Minibinder designs against Cerasicoccus phosphoglycerate mutase

The target is phosphoglycerate mutase from Cerasicoccus.

Target sequence: MPLTDGGRTEAEHVRQRLADRTVGSGSCPMPEHVFSSPLKRAHETCEIATGSERITLLDDLMEWDYGDYEGLTTKEIQASRPDWNIFNDGSPGGESIVDVEARADRVITRLRALSAPEAFVFSHGHFLRVVMARWLGQPVHSGSFFVLSTAAVVVLGYEHNLNEPCIRF

Starting binder sequence: MPEYERRFARMSLRELYDAEEELRDAVRAAYAGRSPEYELLLRQYNAVRRARLAALEAMGGSIDVSNLR

In silico complex, binder last:
């Protein structure tokens, strides 16, 4: 399904944030590598935000699969499972913690192998929170500590050297 | 074997991504509206996801799908 008018407005906000991307140091040329989830809403957001015609679609960037819980809110799930949290428990019929860890780690390995100074990655809220946790060497559970809005932009990087991964604001 | 499973098995990977996204939205709308179709839509959503994974496996597990149309 194509983006709604609200979704196009959010994609334009992302474009502006990326145009203003001096949140780290360095120049702002369009990066050589732009990656996106193959789902239309992420891919179209990526197209609007970057203007790039060289977008690499990766299945590993798909949203966390909620399986049997798809459509339910956390509160509705917790009505029968009070301690449930997707970052701790995964979802029945969907992706386990191990499943999502593995594909987040594959994405991170690909990103760290790039020789370019920067890359853009377009994906989905819950999965990106896992990528943030795993970028820092933390368990998937730590993704529960990050909250991302629908148009969020997050910068993953290093503080002083490759042994000091960090998230920049 | 349900007809939607045979239909998904014949789809290209691009068609499977599109169908999966449409079914996810349909499942969410059906739950929010307490539709009697929710359980059937959920089964279809799970089936299309399995079909996507099977299609990726048949392609040798490729993770770069940029050449889809």
């Amino acid at each position: 399904m194509p983006l709604t008018d609200g979704g196009r407005t959010e994609a334009e906000h992302v474009r502006q944030r990326l145009a203003d991307r001096t949140v780290g140091s360095g120049s702002c040329p369009m990066p050589e590598h732009v990656f996106s989830s193959p789902l239309k809403r992420a891919h179209e957001t990526c197209e609007i935000a970057t203007g790039s015609e060289r977008i690499t679609l990766l299945d590993d960037l798909m949203e966390w699969d909620y399986g049997d819980y798809e459509g339910l809110t956390t509160k509705e799930i917790q009505a029968s499972r009070p301690d449930w949290n997707i970052f701790n428990d995964g979802s029945p019929g969907g992706e386990s913690i191990v499943d999502v860890e593995a594909r987040a780690d594959r994405v991170i390995t690909r990103l760290r192998a790039l020789s370019a100074p920067e890359a853009f990655v377009f994906s989905h809220g819950h999965f990106l929170r896992v990528v943030m946790a795993r970028w820092l060497g933390q368990p998937v559970h730590s993704g529960s500590f990050f909250v991302l809005s629908t148009a969020a932009v997050v910068v993953l990087g290093y503080e002083h050297n490759l042994n000091e991964p960090c998230i920049r604001f | 074997m349900p007809e939607y499973e045979r239909r998904f098995a014949r789809m290209s990977l691009r068609e499977l991504y599109d169908a999966e996204e449409e079914l996810r939205d349909a499942v969410r709308a059906a739950y929010a509206g307490r539709s009697p179709e929710y359980e059937l839509l959920l089964r279809q959503y799970n089936a299309v996801r399995r079909a996507r994974l099977a299609a990726l496996e048949a392609m040798g597990g490729s993770i770069d799908v940029s050449n889809l149309r």

Every structure here, and every gain, loss or tie, is computed rather than measured.

The first design makes two swaps in the starting binder, R28→L and I63→F, and is predicted to perform far worse than that parent. It finds no reliable placement on the target. Leucine cannot keep the salt bridge from binder R28 to target E70, and phenylalanine may crowd the loop where binder I63 pairs its backbone with target D59. Either could be responsible.

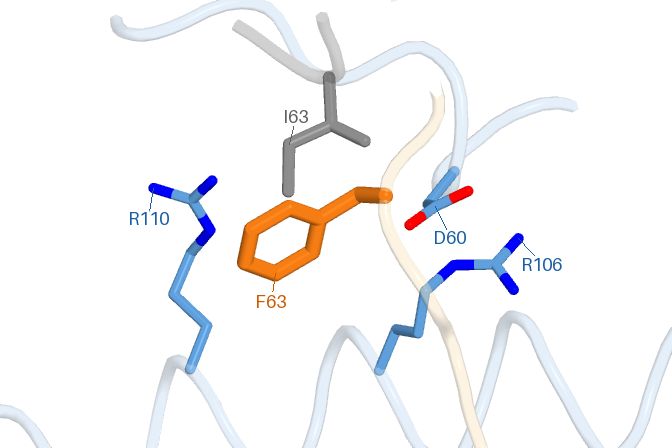
I63→F laid onto the parent's pose, with the old side chain gray, the new one orange, and target D60, R106 and R110 blue. Throughout, dashed lines are the polar contacts of just the one model drawn; the text goes by what most predictions agree on, which may be fewer bonds.

The short version for E21→W with R52→H: likely far worse binding. Binder E21 forms a salt bridge with target R41 and hydrogen bonds to the backbone of target K40 and R41, while binder R52 pairs with target D59. Tryptophan has no negative charge and histidine is short and mostly neutral, which may explain why no dependable complex emerges.

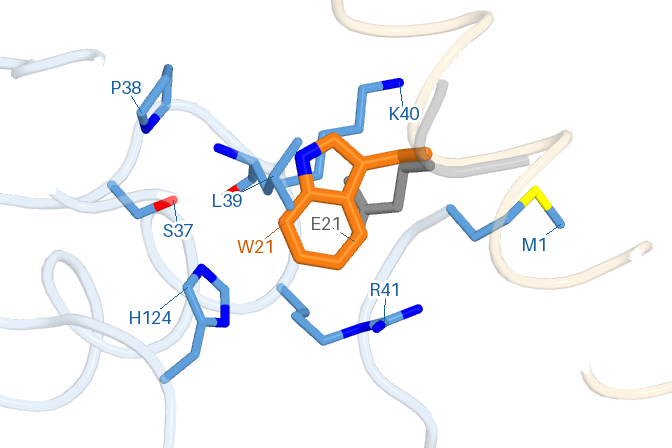
E21→W laid onto the parent's pose, beside target L39, K40 and R41.

With L56→F and S66→A, binding is expected to fall steeply relative to the parent. Binder L56 rests against target D59, and binder S66 hydrogen bonds to the backbone of target I55 and L57. The variant's position is uncertain, so an oversized ring and a missing hydroxyl are only possible causes.

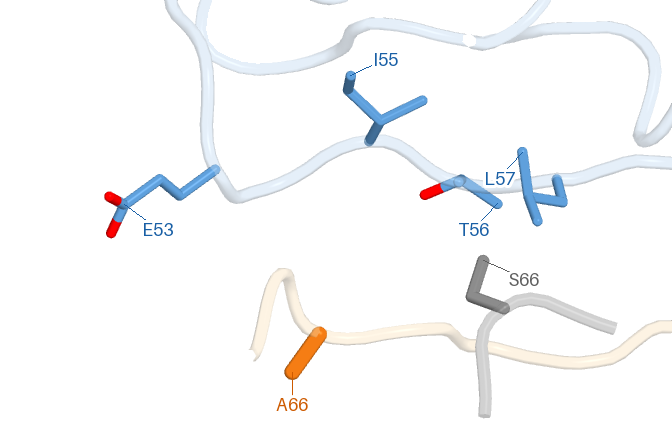
S66→A laid onto the parent's pose, near target I55, T56 and L57.

The E20→Q, N46→H form of the binder is predicted to grip the target more tightly. Binder position 20 only grazes target M62, before and after. The visible change is at binder 46, where asparagine skims target G67, D68 and G93 but histidine settles against all three and hydrogen bonds to D68. The larger polar ring plausibly fits this loop better, although neither swap is tested alone. The gain comes despite the loss of two salt bridges, from binder R24 to target E70 and from binder D25 to target R41. This design becomes the parent.

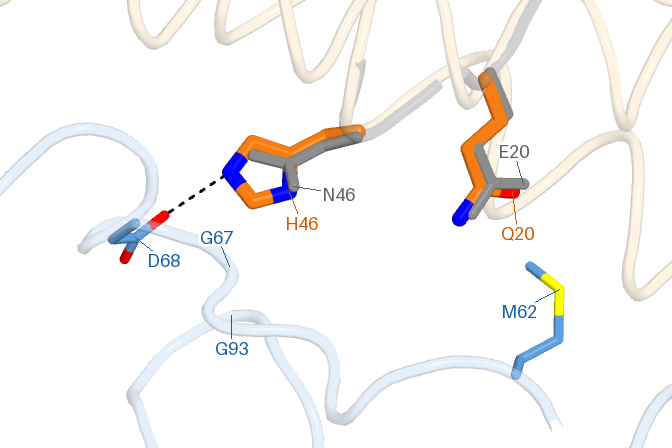
N46→H and E20→Q, with target M62, G67, D68 and G93.

Against the target, the design with R49→H and D64→Y is predicted to do much worse than the parent. No clear binding arrangement remains. Histidine is unlikely to preserve the salt bridge from binder R49 to target D65, and tyrosine adds considerable bulk where binder D64 lies against target T56. Neither swap is kept.

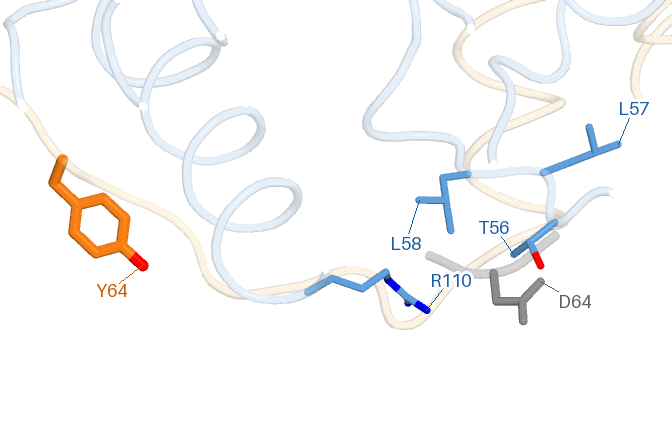
D64→Y laid onto the parent's pose, with target T56, L57, L58 and R110.

For Y31→A with I63→T, the short version is likely far better binding. In the current parent, binder I63 merely brushes target L57. Threonine hydrogen bonds to target D60 and lies against it, and the backbone bond to target D59 seen in the starting design returns. A small hydroxyl-bearing side chain seems well suited to this acidic spot.

Alanine at binder 31 keeps contact with target G71 but gives up the tyrosine's contacts with target L72 and E76, suggesting those are dispensable. Elsewhere, binder R24 regains its salt bridge to target E70, binder D64 meets target L58, and binder R49 loses its bond to the backbone of target G93. The contacts point to threonine, but the credit cannot be divided. Both swaps pass into the new parent.

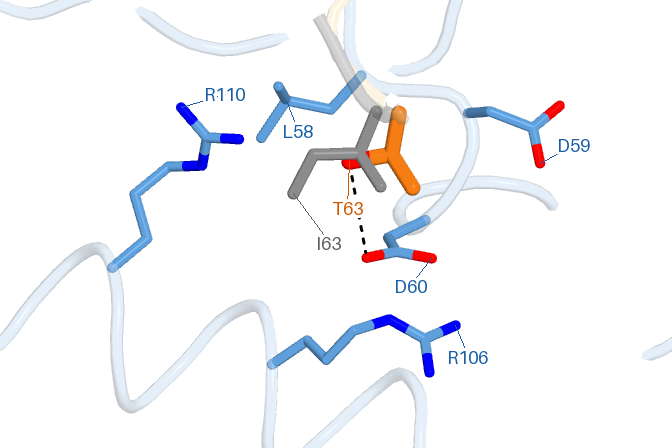
I63→T, with target L58, D59, D60, R106 and R110.

Once R14→K and R52→M are introduced, binding is expected to drop sharply. Lysine loses the hydrogen bond from binder R14 to the backbone of target P38 and puts its positive charge near target K40. Methionine still touches target M62 but cannot replace the salt bridge to target D59. Binder Y17 also lets go of target D59, and binder Y45 loses its hydrogen bond to target D65. Nonpolar contact alone appears a poor substitute for this polar network.

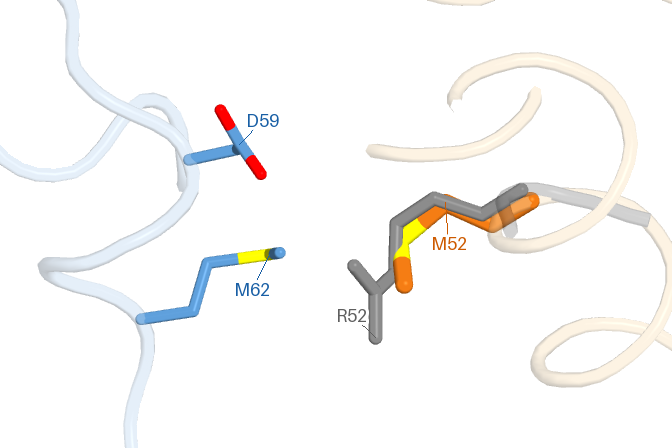
R52→M, with target D59 and M62.

The binder carrying R24→Y and S66→A is predicted to hold the target less tightly. Tyrosine removes a positive charge from beside target R41 and still contacts target E70, but the salt bridges to E70 from both binder 24 and binder R28 disappear. Alanine loses the serine's hydrogen bond to the backbone of target L57. These losses apparently outweigh any relief from repulsion.

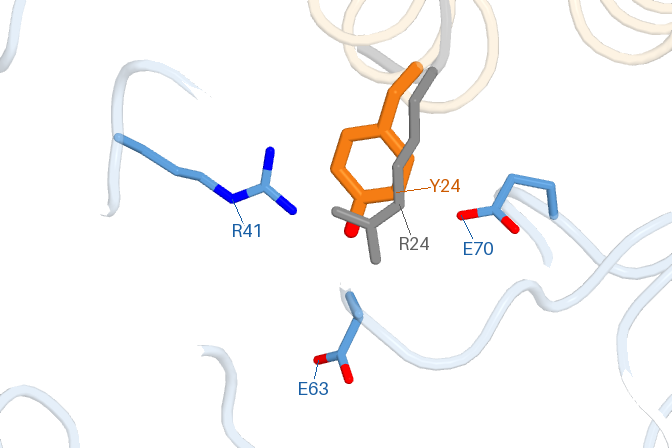
R24→Y, with target R41, E63 and E70.

The R28→K, T63→L design performs worse than the parent in the prediction. Lysine stays against target G71 but misses the salt bridge to target E70. Leucine makes only glancing contacts, losing the threonine's hydrogen bonds to target D59 and D60, and binder D64 leaves target L58. This fits a site that prefers a small polar group to a larger greasy one. Regained bonds from binder R49 and S66 to the backbone of target G93 and I55, respectively, do not compensate.

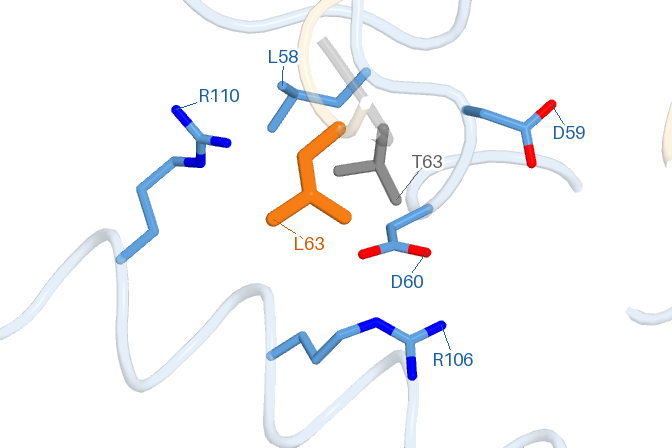
T63→L, with target L58, D59, D60, R106 and R110.

In short, E21→R with L56→H likely means far worse binding. The binder adopts a different pose, in which the new arginine pairs with target D68 and the histidine has no lasting contact. The original hold on target L39, K40 and R41 is gone. Reversing the charge opposite two basic residues may be what displaces the binder.

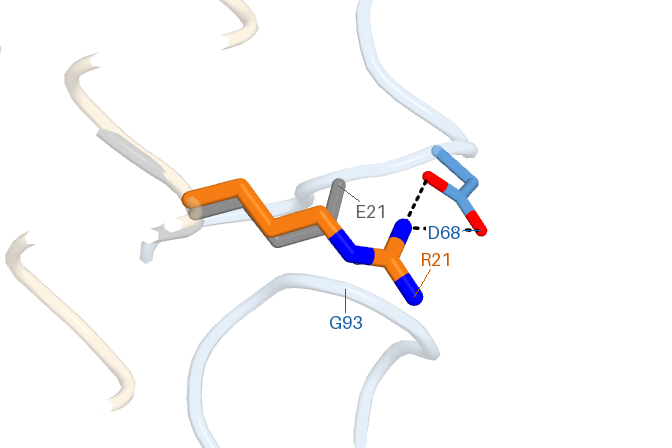
E21→R near target D68 and G93, with the parent binder laid onto the variant's pose.

With Y45→D and R49→H in place, binding is expected to decrease greatly. Both original residues engage target D65, the tyrosine through a hydrogen bond and the arginine through a salt bridge. The variant cannot be placed reliably, perhaps because it sets an acid opposite that aspartate while removing its positive partner.

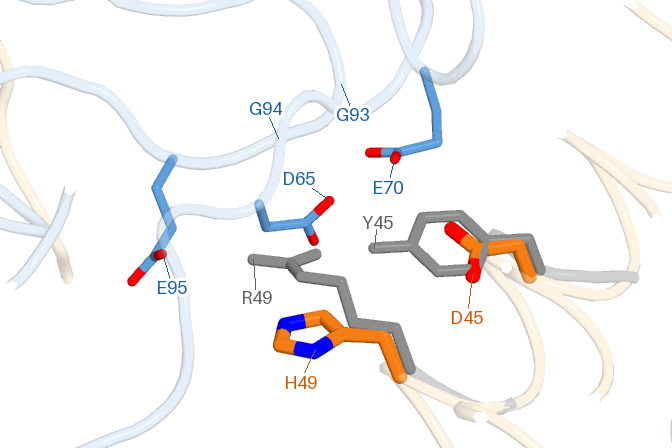
R49→H and Y45→D laid onto the parent's pose, with target D65, E70, G93 and E95.

The E21→W, V27→R form has a far weaker predicted grip on the target. Again no trustworthy complex results. Arginine replaces a compact valine that sits against target E70, and its own effect is unknown. Tryptophan at binder 21 has now fared badly with two different partner swaps, making loss of the glutamate the stronger suspect.

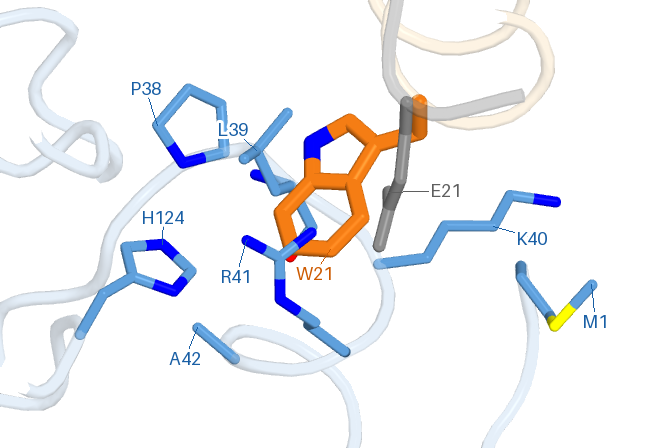
E21→W laid onto the parent's pose, with target P38, L39, K40, R41 and A42.

Against the target, R14→L with Q20→E is predicted to fare worse than the parent. Leucine's side chain cannot donate the arginine's hydrogen bond to the backbone of target P38, and it finds no steady alternative. Binder E21 also loses its packing against target K40. Binder 20 still only grazes target M62, so the contacts implicate binder 14 more strongly.

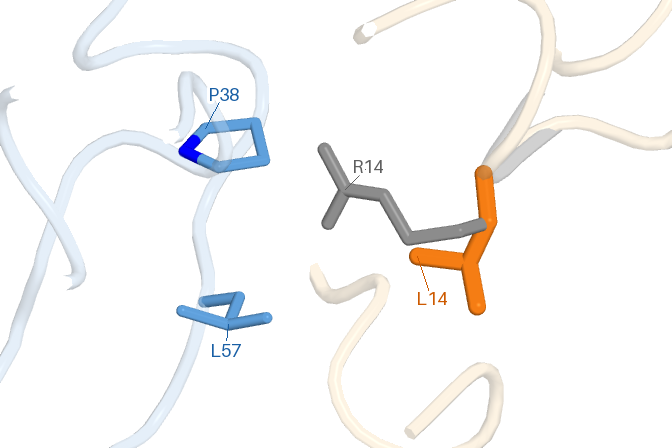
R14→L, with target P38 and L57.

The short version for Q20→E with Y45→K: likely better binding. Lysine turns the tyrosine's hydrogen bond with target D65 into a salt bridge and also lies against target E70, a sensible match for an acidic loop. Binder R24 gains contact with target E63 and a hydrogen bond to the backbone of target W64, and it no longer sits close to target R41.

There are apparent costs. Binder E20 is near the like-charged target D65, binder R28 approaches target R41, and binder H46 loses packing against target D68 and G93. Lysine is the more plausible source of the gain, though it is not tested alone. This design becomes the parent, with binder 20 back to its starting glutamate.

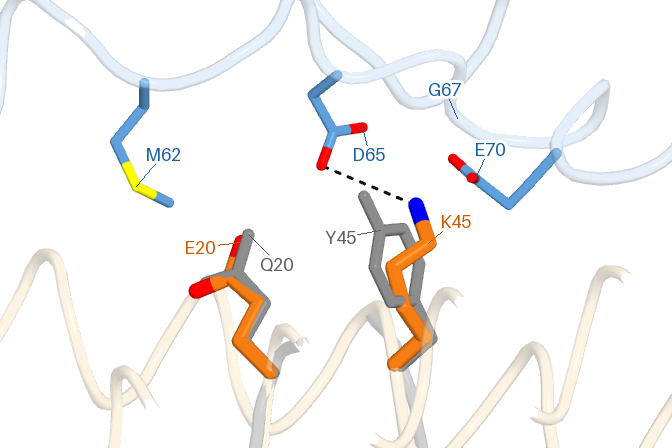
Y45→K and Q20→E, with target M62, D65, G67 and E70.

After R28→K and M59→G, binding is expected to stay about level with the parent. Lysine again keeps contact with target G71 and loses the salt bridge to target E70. Binder 59 has no steady target contact in either form, while binder T63 recovers a hydrogen bond to target D60 that this parent lacks. The tie suggests that the earlier R28→K, T63→L design suffered mainly from its leucine. The parent is retained.

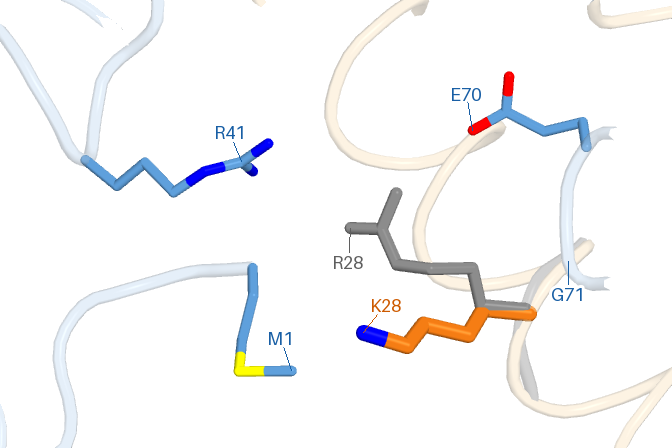
R28→K, with target M1, R41, E70 and G71.

The E20→G, E22→K form is modelled as gripping far less tightly. It has no well-defined position, and the old contacts do not explain why: binder E20 sits near the like-charged target D65, and binder E22 hardly reaches target M1. Glycine may destabilize the helix, or replacing two acids may upset the charge balance.

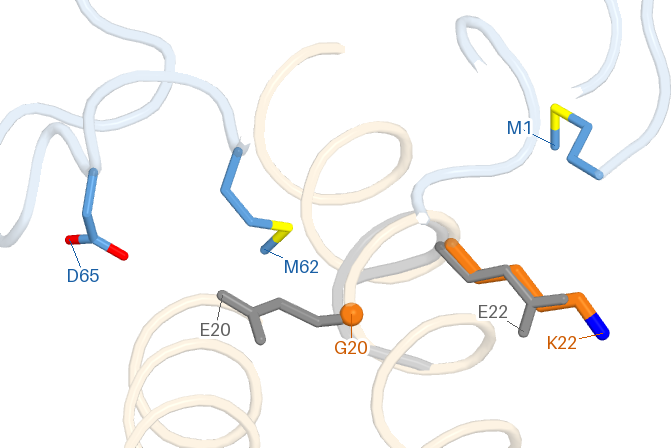
E20→G and E22→K laid onto the parent's pose, with target M1, M62 and D65.

The design with E21→I and S66→N is predicted to perform far below the parent. No convincing complex forms. Isoleucine's side chain offers neither the salt bridge to target R41 nor the hydrogen bonds to the backbone there, and asparagine may disturb the serine's bond to target L57. Aromatic, basic and aliphatic replacements of binder E21 have all accompanied large losses.

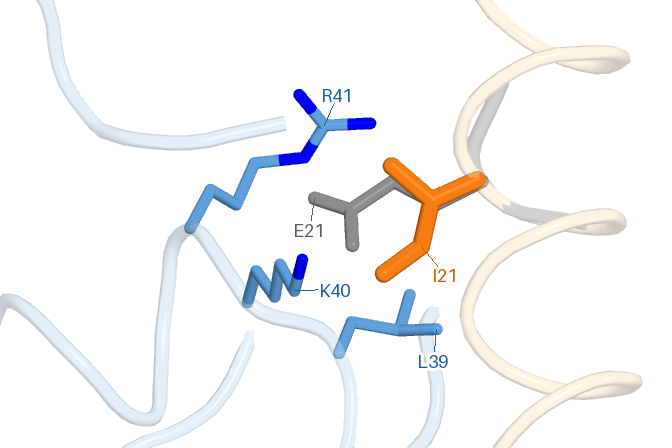
E21→I laid onto the parent's pose, with target L39, K40 and R41.

For D18→R with V65→I, the outlook is likely far worse binding. Arginine reverses the charge that lets binder D18 pair with target K40. Isoleucine enlarges binder V65, which nestles against target P38 and L57 and shares a backbone hydrogen bond with the latter. Repulsion and crowding are both plausible, but the variant's placement is too uncertain to tell.

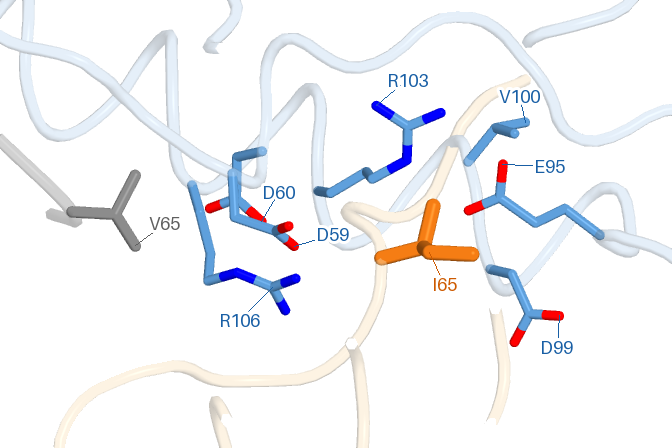
V65→I laid onto the parent's pose, with target D59, D60, E95, R103 and R106 among the residues drawn.

Once E22→I and R24→N are made, binding is expected to decrease steeply. Binder 22 gives up only a faint contact with target M1. At binder 24, the short, neutral asparagine scarcely reaches target E70, losing the salt bridge there, the contact with target E63 and the bond to the backbone of target W64. That looks the likelier cause. Binder E20 no longer sits close to target D65, but this does not rescue the design.

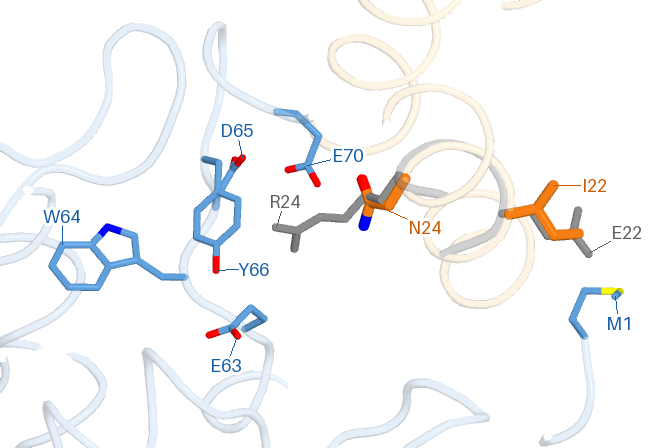
R24→N and E22→I, with target M1, E63, W64, D65 and E70.

The best design overall is the one produced by Q20→E and Y45→K. It differs from the start by Y31→A, Y45→K, N46→H and I63→T, and is predicted to bind far better, with a confidently modelled interface.

Final binder sequence: MPEYERRFARMSLRELYDAEEELRDAVRAAAAGRSPEYELLLRQKHAVRRARLAALEAMGGSTDVSNLR

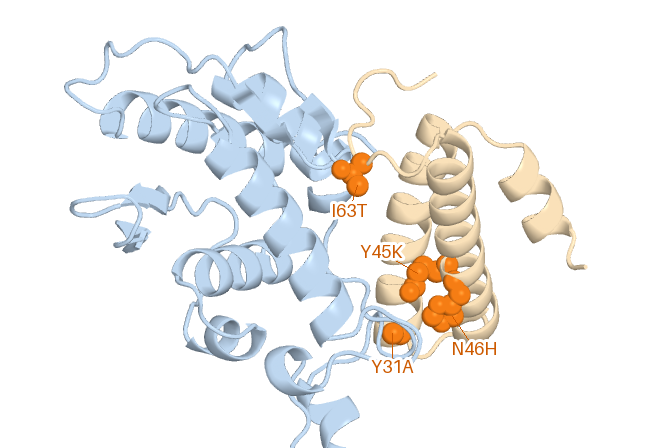
The whole final complex, with the target pale blue, the binder pale orange and the side chains that differ from the start as orange spheres.

The predictions favor a binder that matches the target's charges patch by patch, though paired swaps make each single-position preference an inference. The basic patch at target K40 and R41 calls for acids at binder 18, 21 and 25, above all E21, which also bonds to the backbone. The acidic stretch calls for long basic side chains: binder R52 for target D59, binder K45 and R49 for target D65, and binder R24 for target E70. Hydrogen bonds from binder R14, Y17 and H46 to target P38, D59 and D68, respectively, support these pairs. In the binder's tail, the predictions favor a small polar T63, with V65 and S66 holding the backbone of target L57.

Binder 31 can be small, and lysine at binder 28 with glycine at binder 59 is tolerated. The predictions argue against reversing matched charges, replacing the arginines at binder 14, 24, 49 and 52, adding bulk to the tail, and combining glycine at binder 20 with lysine at binder 22.